Biochemist: How does an antibody hold a surface where acidic side chains, a lysine, arginines and prolines sit almost side by side? A charge that helps at one spot could repel a few residues away, the prolines offer only flat greasy patches, and the exposed strands offer backbone as much as side chains. The target is a DUF3858 domain-containing protein from an unclassified Hymenobacter, and the sequence here may be just one domain of it.
Target: MDFGALTDEVNQVTLTLPAGYVVEEMPKPIVVELPDNGGRFLYSISPGENSLQIISRLNLRKAVYSAEEYAALRDFYSRLMAKQAEQIVLKKKS
Starting antibody Fv, heavy chain (HC) and light chain (LC): VH: QVQLQQWGAGLLKPSETLSLTCAVYGGSFSGSYLSWIRQPPGKGLEWIGEITPSGNTNYNPSLKSRVTISVDTSKNQFSLKLSSVTAADTAVYYCARAQVPPDGDYSVNWGQGTLVTVSS VL: DVVMTQSPLSLPVTPGEPASISCRSSQSLLRSIRMYTLDWYLQKPGQSPQLLIYLIEKRASGVPDRFSGSGSGTDFTLKISRVEAEDVGVYYCMQETQGLITFGQGTKVEIK

Here is the predicted structure of the unmutated complex.
């Protein structure tokens, strides 16, 4: 797989919480890393007043990945997709 | 200004059960990871375990058979029990809370520490 | 279990000089992905530990920008670009993998 260049992308998404709700559980900040220093994905959630900021950074350290690296690369993106789709647990106030 | 205050007996005899409690003030339990860490005198930090407000636990494998961590969400408190203590369990015990504050990044607040001495 | 090994264990410094502390994971290179965290703590004399760096490279709130973290795989580094007298204490790296946390043995930074 050929990306043409090294990837370093930062994304920040702000989500507004429903009125009367607070966060009950959320995932810890986490690193997901390809073998052989091939790349990584940093993920964290920062709650604000009635909001959440979801911050992620994707680094791909190779422009080209071999066929032998395909299974790890597929699993890496599967984990990214699952993490970004993960639901945050909310609890009604009082 | 989140603060953690901890308490419990600081002097134990071998075979007794260590019991400490930590209260969280100035912030909610929601979205927290609640931990116990210890530090033998003059030595480094050793993680004991953690609990979430929903009751999910993870324990240090070397201590797991003797450790129970529990949470009381109505009081914003969590506790540590360590059974069958020996002199090797002498340490300063810390509680800690990891959370992302409303207007900031991931943060971890620590209690003041409780020296627990196990003597004959 | 994952063992975190710090180097050096003792680091005498002169204020204004840079300092560097390394942390190495015993976890070998794998052919599969890894999911972990890597943080740095400072314990000043007589105090509880405080978080400096999380997610390898992110400074905790209130931490001066002279502190920076880097690394990947098994090798991680904390750098202080210009040491100040208030930076003395014991520095610990910490990792979490699969819900299990381990600390490095600590690096004592002191004024020489």
């Amino acid at each position: 797989m050929d990306f043409g260049a090294l990837t370093d992308e930062v994304n920040q998404v702000t989500l507004t919480l429903p009125a009367g709700y607070v966060v009950e559980e959320m995932p810890k900040p986490i690193v997901v890393e390809l073998p052989d220093n091939g790349g990584r994905f940093l993920y964290s959630i920062s709650p604000g007043e009635n909001s959440l900021q979801i911050i992620s950074r994707l680094n791909l350290r190779k422009a080209v990945y071999s066929a032998e690296e395909y299974a790890a690369l597929r699993d890496f993106y599967s984990r990214l997709m699952a993490k970004q789709a993960e639901q945050i647990v909310l609890k009604k106030k009082s | 200004q989140v603060q953690l205050q901890q308490w419990g007996a600081g002097l134990l005899k071998p075979s007794e059960t260590l019991s400490l409690t930590c209260a969280v003030y100035g912030g909610s339990f929601s979205g927290s990871y609640l931990s116990w860490i210890r530090q033998p005198p003059g030595k480094g930090l050793e993680w004991i375990g953690e609990i979430t407000p929903s009751g999910n636990t993870n324990y240090n494998p070397s201590l797991k058979s003797r450790v129970t961590i529990s949470v009381d969400t109505s009081k914003n408190q969590f506790s540590l029990k360590l059974s069958s203590v020996t002199a090797a369990d002498t340490a300063v015990y810390y509680c800690a809370r990891a959370q992302v504050p409303p207007d900031g990044d991931y943060s971890v607040n620590w209690g003041q520490g409780t020296l627990v001495t196990v003597s004959s | 279990d994952v063992v975190m090994t710090q180097s050096p264990l003792s680091l005498p410094v002169t204020p204004g000089e840079p300092a560097s502390i390394s942390c190495r994971s015993s976890q070998s290179l794998l052919r599969s992905i890894r999911m972990y965290t890597l943080d740095w703590y400072l314990q000043k004399p007589g105090q509880s530990p405080q978080l400096l760096i999380y997610l390898i490279e992110k400074r905790a709130s209130g931490v001066p920008d002279r502190f920076s973290g880097s690394g990947s795989g098994t090798d991680f580094t904390l750098k202080i670009s210009r040491v100040e007298a208030e930076d003395v204490g014991v520095y610990y790296c910490m990792q979490e993998t699969q819900g299990l946390i381990t600390f490095g043995q600590g690096t004592k930074v002191e004024i020489k």

Structural biologist: I number each chain sequentially as shown, not by an antibody scheme. The structures and the outcomes are all computed, not measured, so take every statement about binding as a prediction. At the start, HC covers the target's Val23 to Pro29 and Ile45 to Gly48, while LC runs along the strand from Ile30 to Glu33 and reaches Arg40 and Arg57.

Biochemist: Start with HC CDR3. Does P102E, which trades a rigid, neutral residue for an acid, give the target a stronger partner than the best design so far?

Structural biologist: No, the prediction is an equivalent one, so the starting design stays. Pro102 shares a backbone-to-backbone hydrogen bond with the target's Gly48. Glu102 loses that bond and only grazes Pro47 and Gly48. The loss seems to cost little, perhaps because the rest of the interface carries the binding.

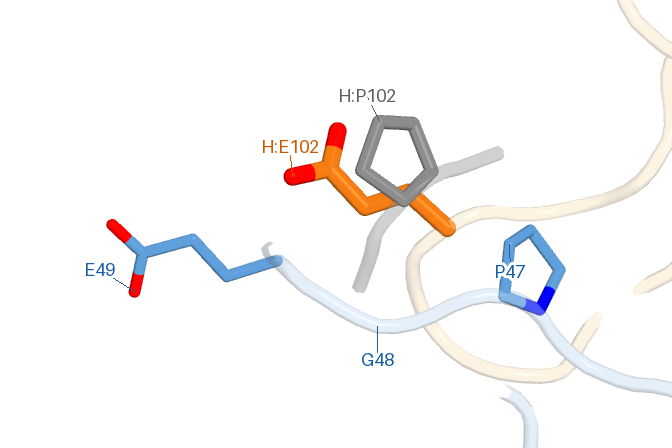
HC P102E beside the target's Pro47, Gly48 and Glu49, with the old side chain in gray, the new one in orange and the target in blue. Only one of the repeated predictions is pictured each time, with dashes for its possible hydrogen bonds; the description keeps to bonds found in a majority of the models.

Biochemist: Next, Y36I in LC CDR1, an aromatic residue with a hydroxyl swapped for a branched aliphatic one. Can I order it without worrying about losing binding?

Structural biologist: No, binding is predicted to drop a long way, and the swap is not kept. Tyr36 packs against the target's Val31 and Glu33, hydrogen-bonds to Glu33, and pairs backbone to backbone with Val31. The model gives no reliable placement for Ile36. This is a single swap, so the loss belongs to it. Isoleucine has neither the ring nor the hydroxyl, which probably explains much of the damage.

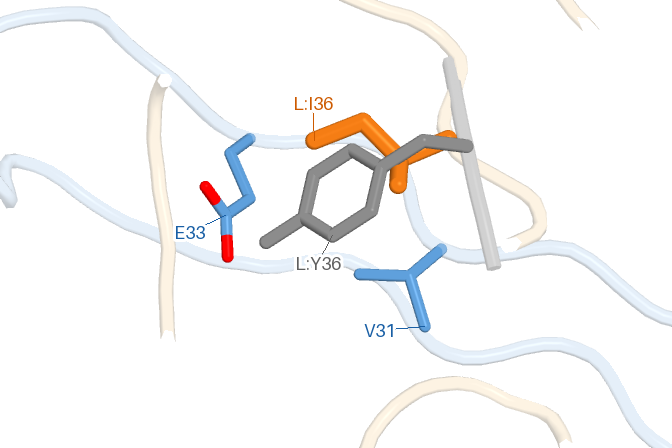
LC Y36I beside the target's Val31 and Glu33.

Biochemist: Now two swaps in HC CDR1, G31E + Y33N. Does that variant bind more tightly or more loosely than the best design so far?

Structural biologist: Much more loosely, by prediction, so neither swap goes forward. Gly31 pairs backbone to backbone with the target's Glu24. Tyr33 hydrogen-bonds to the backbone of Met26 and packs against Lys28. Neither new residue is placed with confidence. An added acid near Glu24 and Glu25 may be repelled, and asparagine lacks tyrosine's ring, but the pair can't tell us which swap does the harm.

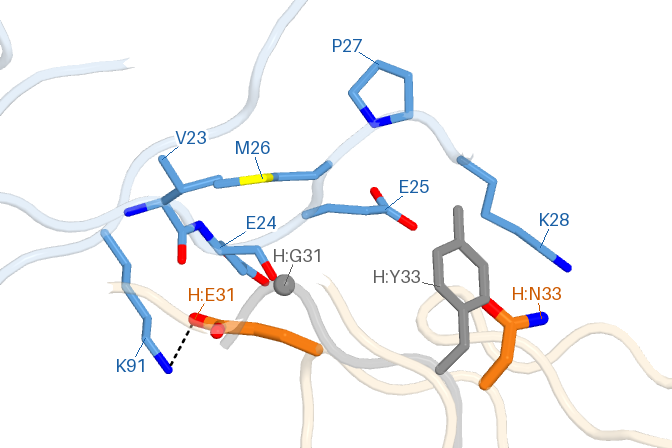
HC G31E + Y33N beside the target's Val23, Glu24, Glu25, Met26, Pro27, Lys28 and Lys91.

Biochemist: The next step spans both chains: HC Y33V with LC R34E, both in CDR1 loops. Is it a stronger partner than the best design so far?

Structural biologist: No, it is predicted to be a weaker one, and the starting design remains the best. Tyr33 has the Met26 and Lys28 contacts I just described. LC Arg34 forms a salt bridge with the target's Glu33 and also pairs with it through the backbone. The new residues have no dependable position in the model. Glu34 would put like charge near Glu33, a plausible reason for the loss, though the valine could be responsible too.

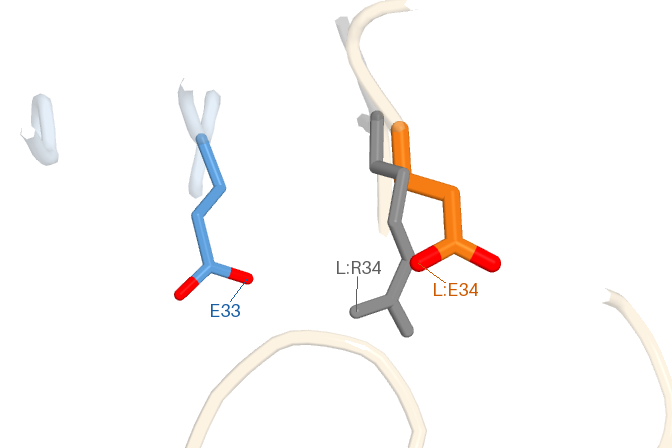
LC R34E beside the target's Glu33.

Biochemist: Could I order HC Y33Q + LC E96W, the second being in LC CDR3, and expect binding to hold?

Structural biologist: No, the prediction is a drop, so both swaps are left out. LC Glu96 packs against the target's Lys28 and forms a salt bridge with it, and HC Tyr33 packs against that same lysine. Neither replacement gets a trustworthy placement. Tryptophan has no negative charge to offer Lys28, which may matter, but the two swaps can't be separated.

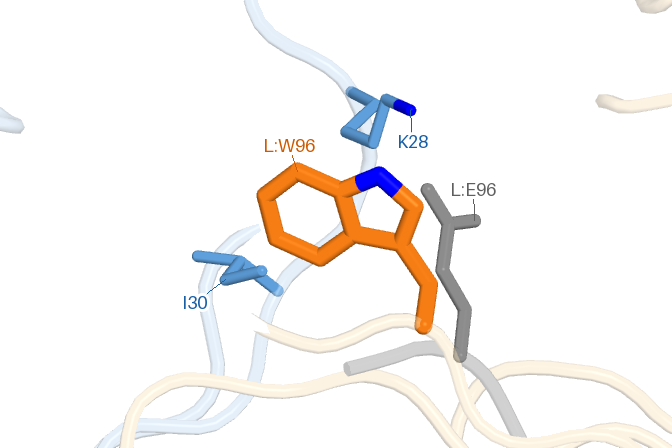
LC E96W beside the target's Lys28 and Ile30.

Biochemist: Take HC D103G in CDR3 with LC T37L in CDR1. Tighter or looser than the best design so far?

Structural biologist: Neither; it is predicted to bind about as well, so the best design doesn't change. Asp103 makes only slight contact with the target's Pro47, while Gly103 forms a backbone-to-backbone hydrogen bond there. Thr37 just touches Pro29, whereas Leu37 packs against Lys28 and Pro29. Meanwhile LC Leu55 loses its packing on Leu42. The gains may be partly cancelled by that loss.

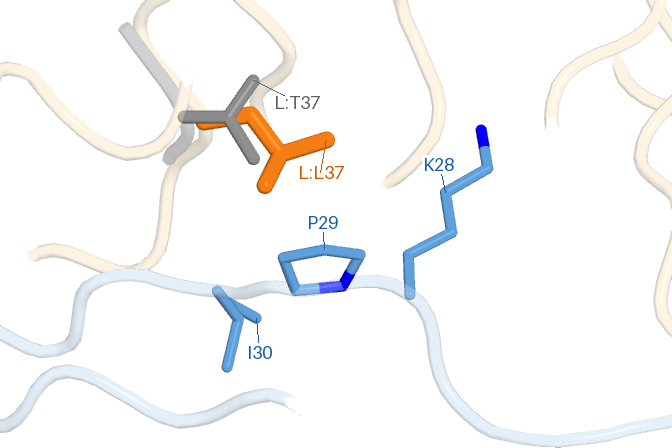
LC T37L beside the target's Lys28, Pro29 and Ile30.

Biochemist: What about LC L30Y + Y36V, both in CDR1? Does it make a stronger partner?

Structural biologist: No, a far weaker one by prediction, and it is set aside. Leu30 has only marginal contact with the target's Pro35, while Tyr36 has the packing and hydrogen bonds to Val31 and Glu33. The model is unsure where Tyr30 and Val36 sit. Valine, like the isoleucine tried alone, lacks the ring and hydroxyl, so losing Tyr36 is the likelier cause, although L30Y isn't tested by itself.

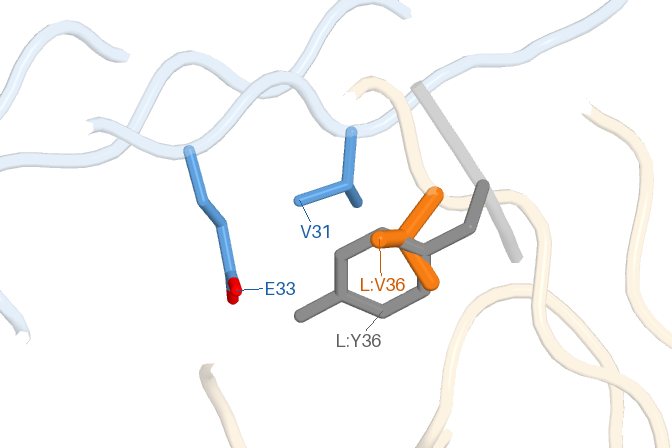
LC Y36V beside the target's Val31 and Glu33.

Biochemist: Back to HC CDR3 for D105L, an acid traded for a greasy side chain. Is it safe to order?

Structural biologist: Yes, binding is expected to hold steady, but with no gain the swap isn't adopted. Asp105 only brushes the target's Ser46, and Leu105 makes no lasting contact at all. With so little at stake in either version, a level result is unsurprising.

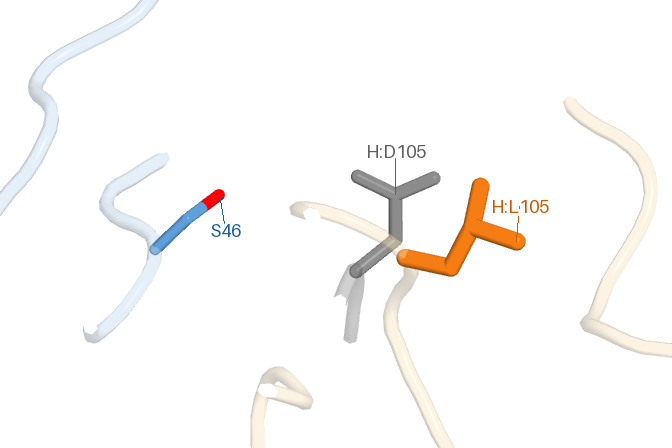
HC D105L beside the target's Ser46.

Biochemist: Then G31R in HC CDR1 with T52V in HC CDR2. Does this pair bind more tightly or more loosely?

Structural biologist: Neither; the prediction puts it level with the best design so far, which stays in place. Arg31 keeps the backbone pairing with the target's Glu24, hydrogen-bonds to the backbone of Val23, and packs on Val23 and Met26. Val52 packs on Glu25, which Thr52 only skims. Elsewhere, HC Ser30 loses its own bond to Val23's backbone, so part of the gain looks like one residue replacing another.

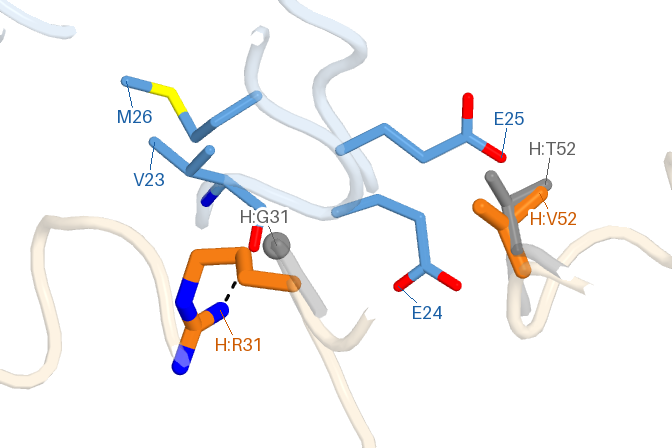
HC G31R + T52V beside the target's Val23, Glu24, Glu25 and Met26.

Biochemist: Return to HC position 102 with P102Y. Would a large aromatic residue there make a stronger partner?

Structural biologist: No, an equivalent one is predicted, and proline stays. Pro102's backbone bond to the target's Gly48 disappears, but Tyr102 packs on Glu49 and hydrogen-bonds to it. One contact seems to make up for the other.

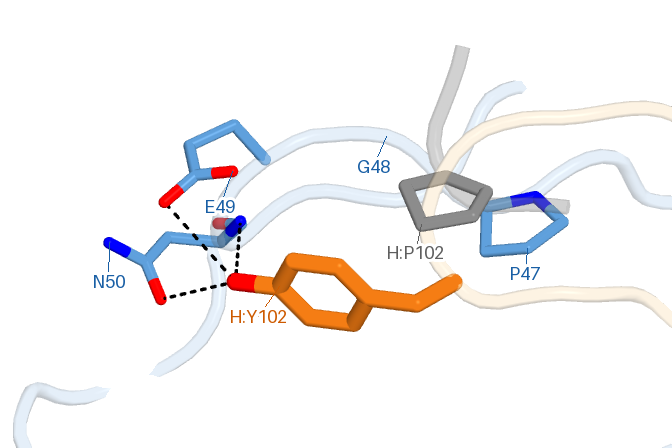
HC P102Y beside the target's Pro47, Gly48, Glu49 and Asn50.

Biochemist: And K58H in LC CDR2? Can I order that without fearing a loss?

Structural biologist: Yes, binding should hold steady according to the prediction, though the swap isn't carried forward. Lys58 scarcely meets the target's Ser44 and Ile55, and His58 has no stable contact. The model also shifts at a distance: HC Pro101 now packs on Ile45, Ser46 and Pro47, while HC Val100 leaves the last two and HC Ser30 loses its bond to Val23. The swap itself doesn't obviously explain those changes.

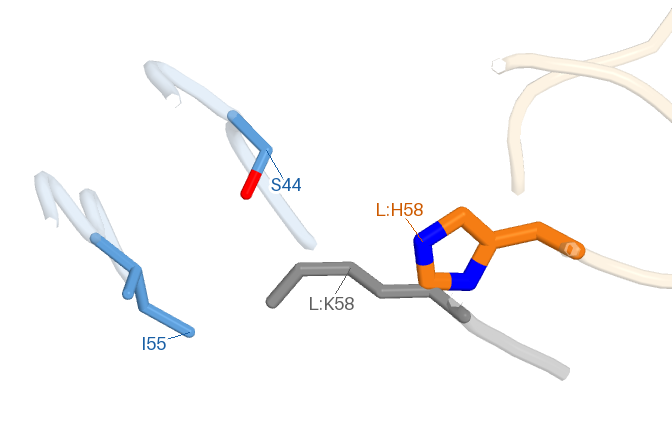
LC K58H beside the target's Ser44 and Ile55.

Biochemist: Now Y33F in HC CDR1 with Y106N in HC CDR3. Tighter or looser than the best design so far?

Structural biologist: Much looser, the prediction says, so both tyrosines stay. Tyr33 bonds to Met26's backbone and packs on Lys28, and Tyr106 packs on the target's Pro29. Neither new side chain is confidently placed. Phenylalanine keeps the ring but loses the hydroxyl, and asparagine loses the ring altogether. Either could hurt, and the pair doesn't say which does.

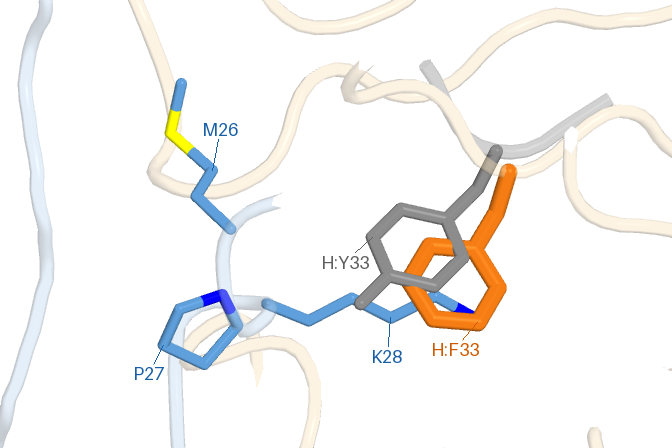
HC Y33F, laid onto the earlier design's pose, beside the target's Met26, Pro27 and Lys28.

Biochemist: Try HC P102L + LC S32K, the lysine going into CDR1. Is that a stronger partner?

Structural biologist: No, a weaker one is predicted, and neither swap is kept. Pro102 has its backbone bond to the target's Gly48, while LC Ser32 makes only passing contact with Pro35. The model can't place Leu102 or Lys32 reliably. Position 102 accepts glutamate and tyrosine without much change, so its lost bond alone is a poor explanation. The contacts leave the cause open.

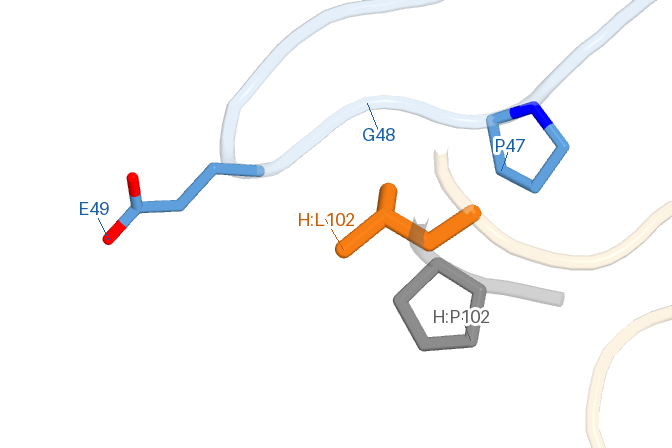
HC P102L beside the target's Pro47, Gly48 and Glu49.

Biochemist: Here is Y106W in HC CDR3, one aromatic residue for a larger one. Can I order it without worrying?

Structural biologist: Yes, binding is predicted to improve, and Trp106 becomes part of the best design so far. Tyr106 packs on the target's Pro29, while Trp106 covers both Pro29 and Lys28. LC Met35 loses its packing on Arg79, evidently a tolerable price. The larger aromatic surface probably suits this proline and lysine better.

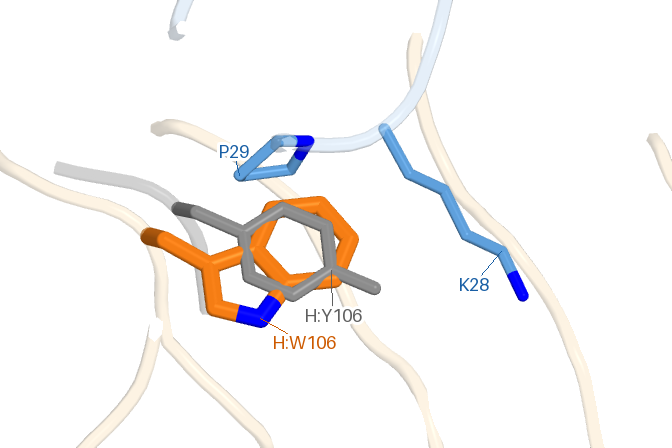
HC Y106W beside the target's Lys28 and Pro29.

Biochemist: With Trp106 in place, what about S54G in HC CDR2 plus E96N in LC CDR3? Tighter or looser?

Structural biologist: Looser, by prediction, so the Trp106 design stands. Ser54 hydrogen-bonds to the target's Glu25, and Gly54 has no steady contact. Glu96 has its salt bridge to Lys28, and Asn96 hardly meets that lysine. HC Gly31, Tyr33 and Glu50 also lose their polar contacts with Glu24, Met26 and Lys28. Removing a charge that pairs with Lys28 may contribute, but the share of each swap is unknown.

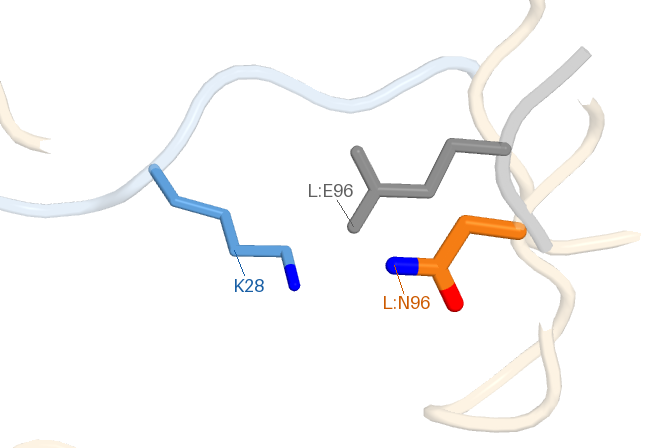
LC E96N beside the target's Lys28.

Biochemist: Stay at HC position 54, but with S54R alone. Does a long basic side chain make a stronger partner than the best design so far?

Structural biologist: Yes, a stronger one is predicted, and Arg54 joins Trp106 in the best design so far. In place of Ser54's single hydrogen bond to the target's Glu25, Arg54 forms a salt bridge with Glu25 and packs on Glu24, Glu25 and Val89. A positive charge beside two acids is a likely reason for the gain.

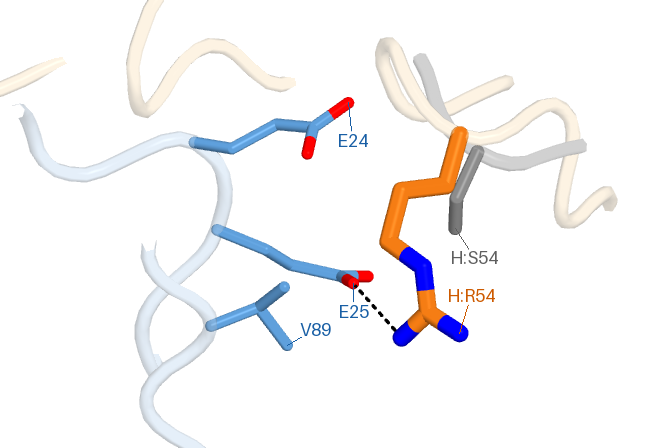
HC S54R beside the target's Glu24, Glu25 and Val89.

Biochemist: And V100T in HC CDR3 with S32T in LC CDR1, added to Trp106 and Arg54? Is that one safe to order?

Structural biologist: Yes, binding is predicted to improve again, and both threonines are kept. The contacts don't show why. Val100 packs on the target's Met26, Ser46 and Pro47, and Thr100 keeps only the last two. LC Thr32 grazes Glu33 and Pro35 just as Ser32 does. The gain belongs to the pair, not to either swap.

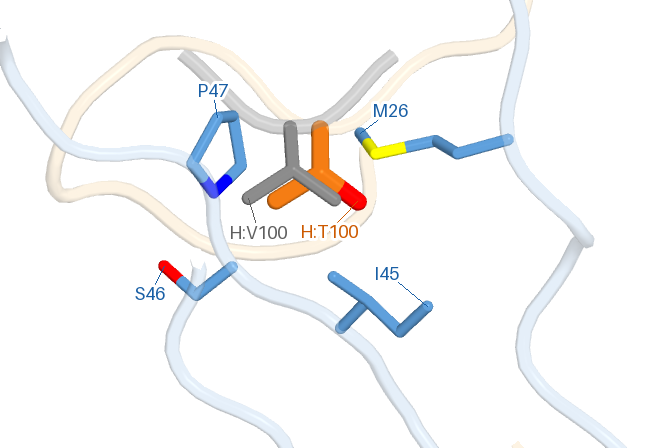
HC V100T beside the target's Met26, Ile45, Ser46 and Pro47.

Biochemist: So which design ends up on top?

Structural biologist: The one carrying HC Y106W, S54R and V100T with LC S32T. It is predicted to bind far better than the start, with moderate confidence in its interface. Whether it really binds is unknown.
Final design, HC and LC: VH: QVQLQQWGAGLLKPSETLSLTCAVYGGSFSGSYLSWIRQPPGKGLEWIGEITPRGNTNYNPSLKSRVTISVDTSKNQFSLKLSSVTAADTAVYYCARAQTPPDGDWSVNWGQGTLVTVSS VL: DVVMTQSPLSLPVTPGEPASISCRSSQSLLRTIRMYTLDWYLQKPGQSPQLLIYLIEKRASGVPDRFSGSGSGTDFTLKISRVEAEDVGVYYCMQETQGLITFGQGTKVEIK

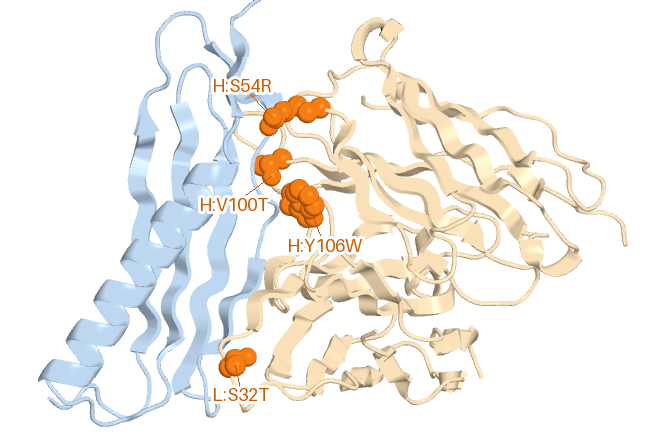
The whole final complex, with the target in pale blue, the binder in pale orange and the side chains that differ from the start as orange spheres.

Biochemist: Then what does this target want from a binder?

Structural biologist: The predictions favor matching its charges place by place. Near Glu24 and Glu25, they favor a long basic side chain at HC 54, although the final model shows Arg54 packing there without the clear salt bridge seen earlier. Around Lys28 they favor acids: LC Glu96 and HC Glu50 both pair with it, and both variants that lose Glu96 do worse, though each carries a second swap.

Biochemist: And the aromatic positions?

Structural biologist: LC 36 has the clearest case. Keep tyrosine against Val31 and Glu33, because isoleucine alone is predicted to be very costly. At HC 106, a broad aromatic suits Pro29 and Lys28. Tyrosine at HC 33 also looks worth keeping: asparagine, valine, glutamine and phenylalanine all appear in weaker variants, but always with a partner swap. LC Glu57, untested here, pairs with Arg40 and Arg57, so I would leave it alone.

Biochemist: Where is there freedom, and what should I avoid?

Structural biologist: HC 105 and LC 58 tolerate the single swaps tried, and HC 102 accepts glutamate or tyrosine, with leucine unresolved. Avoid aliphatic residues at LC 36. Be wary of placing acids opposite Glu24 or Glu33, or of removing the acid that faces Lys28; the predictions lean against all three, but only from paired swaps.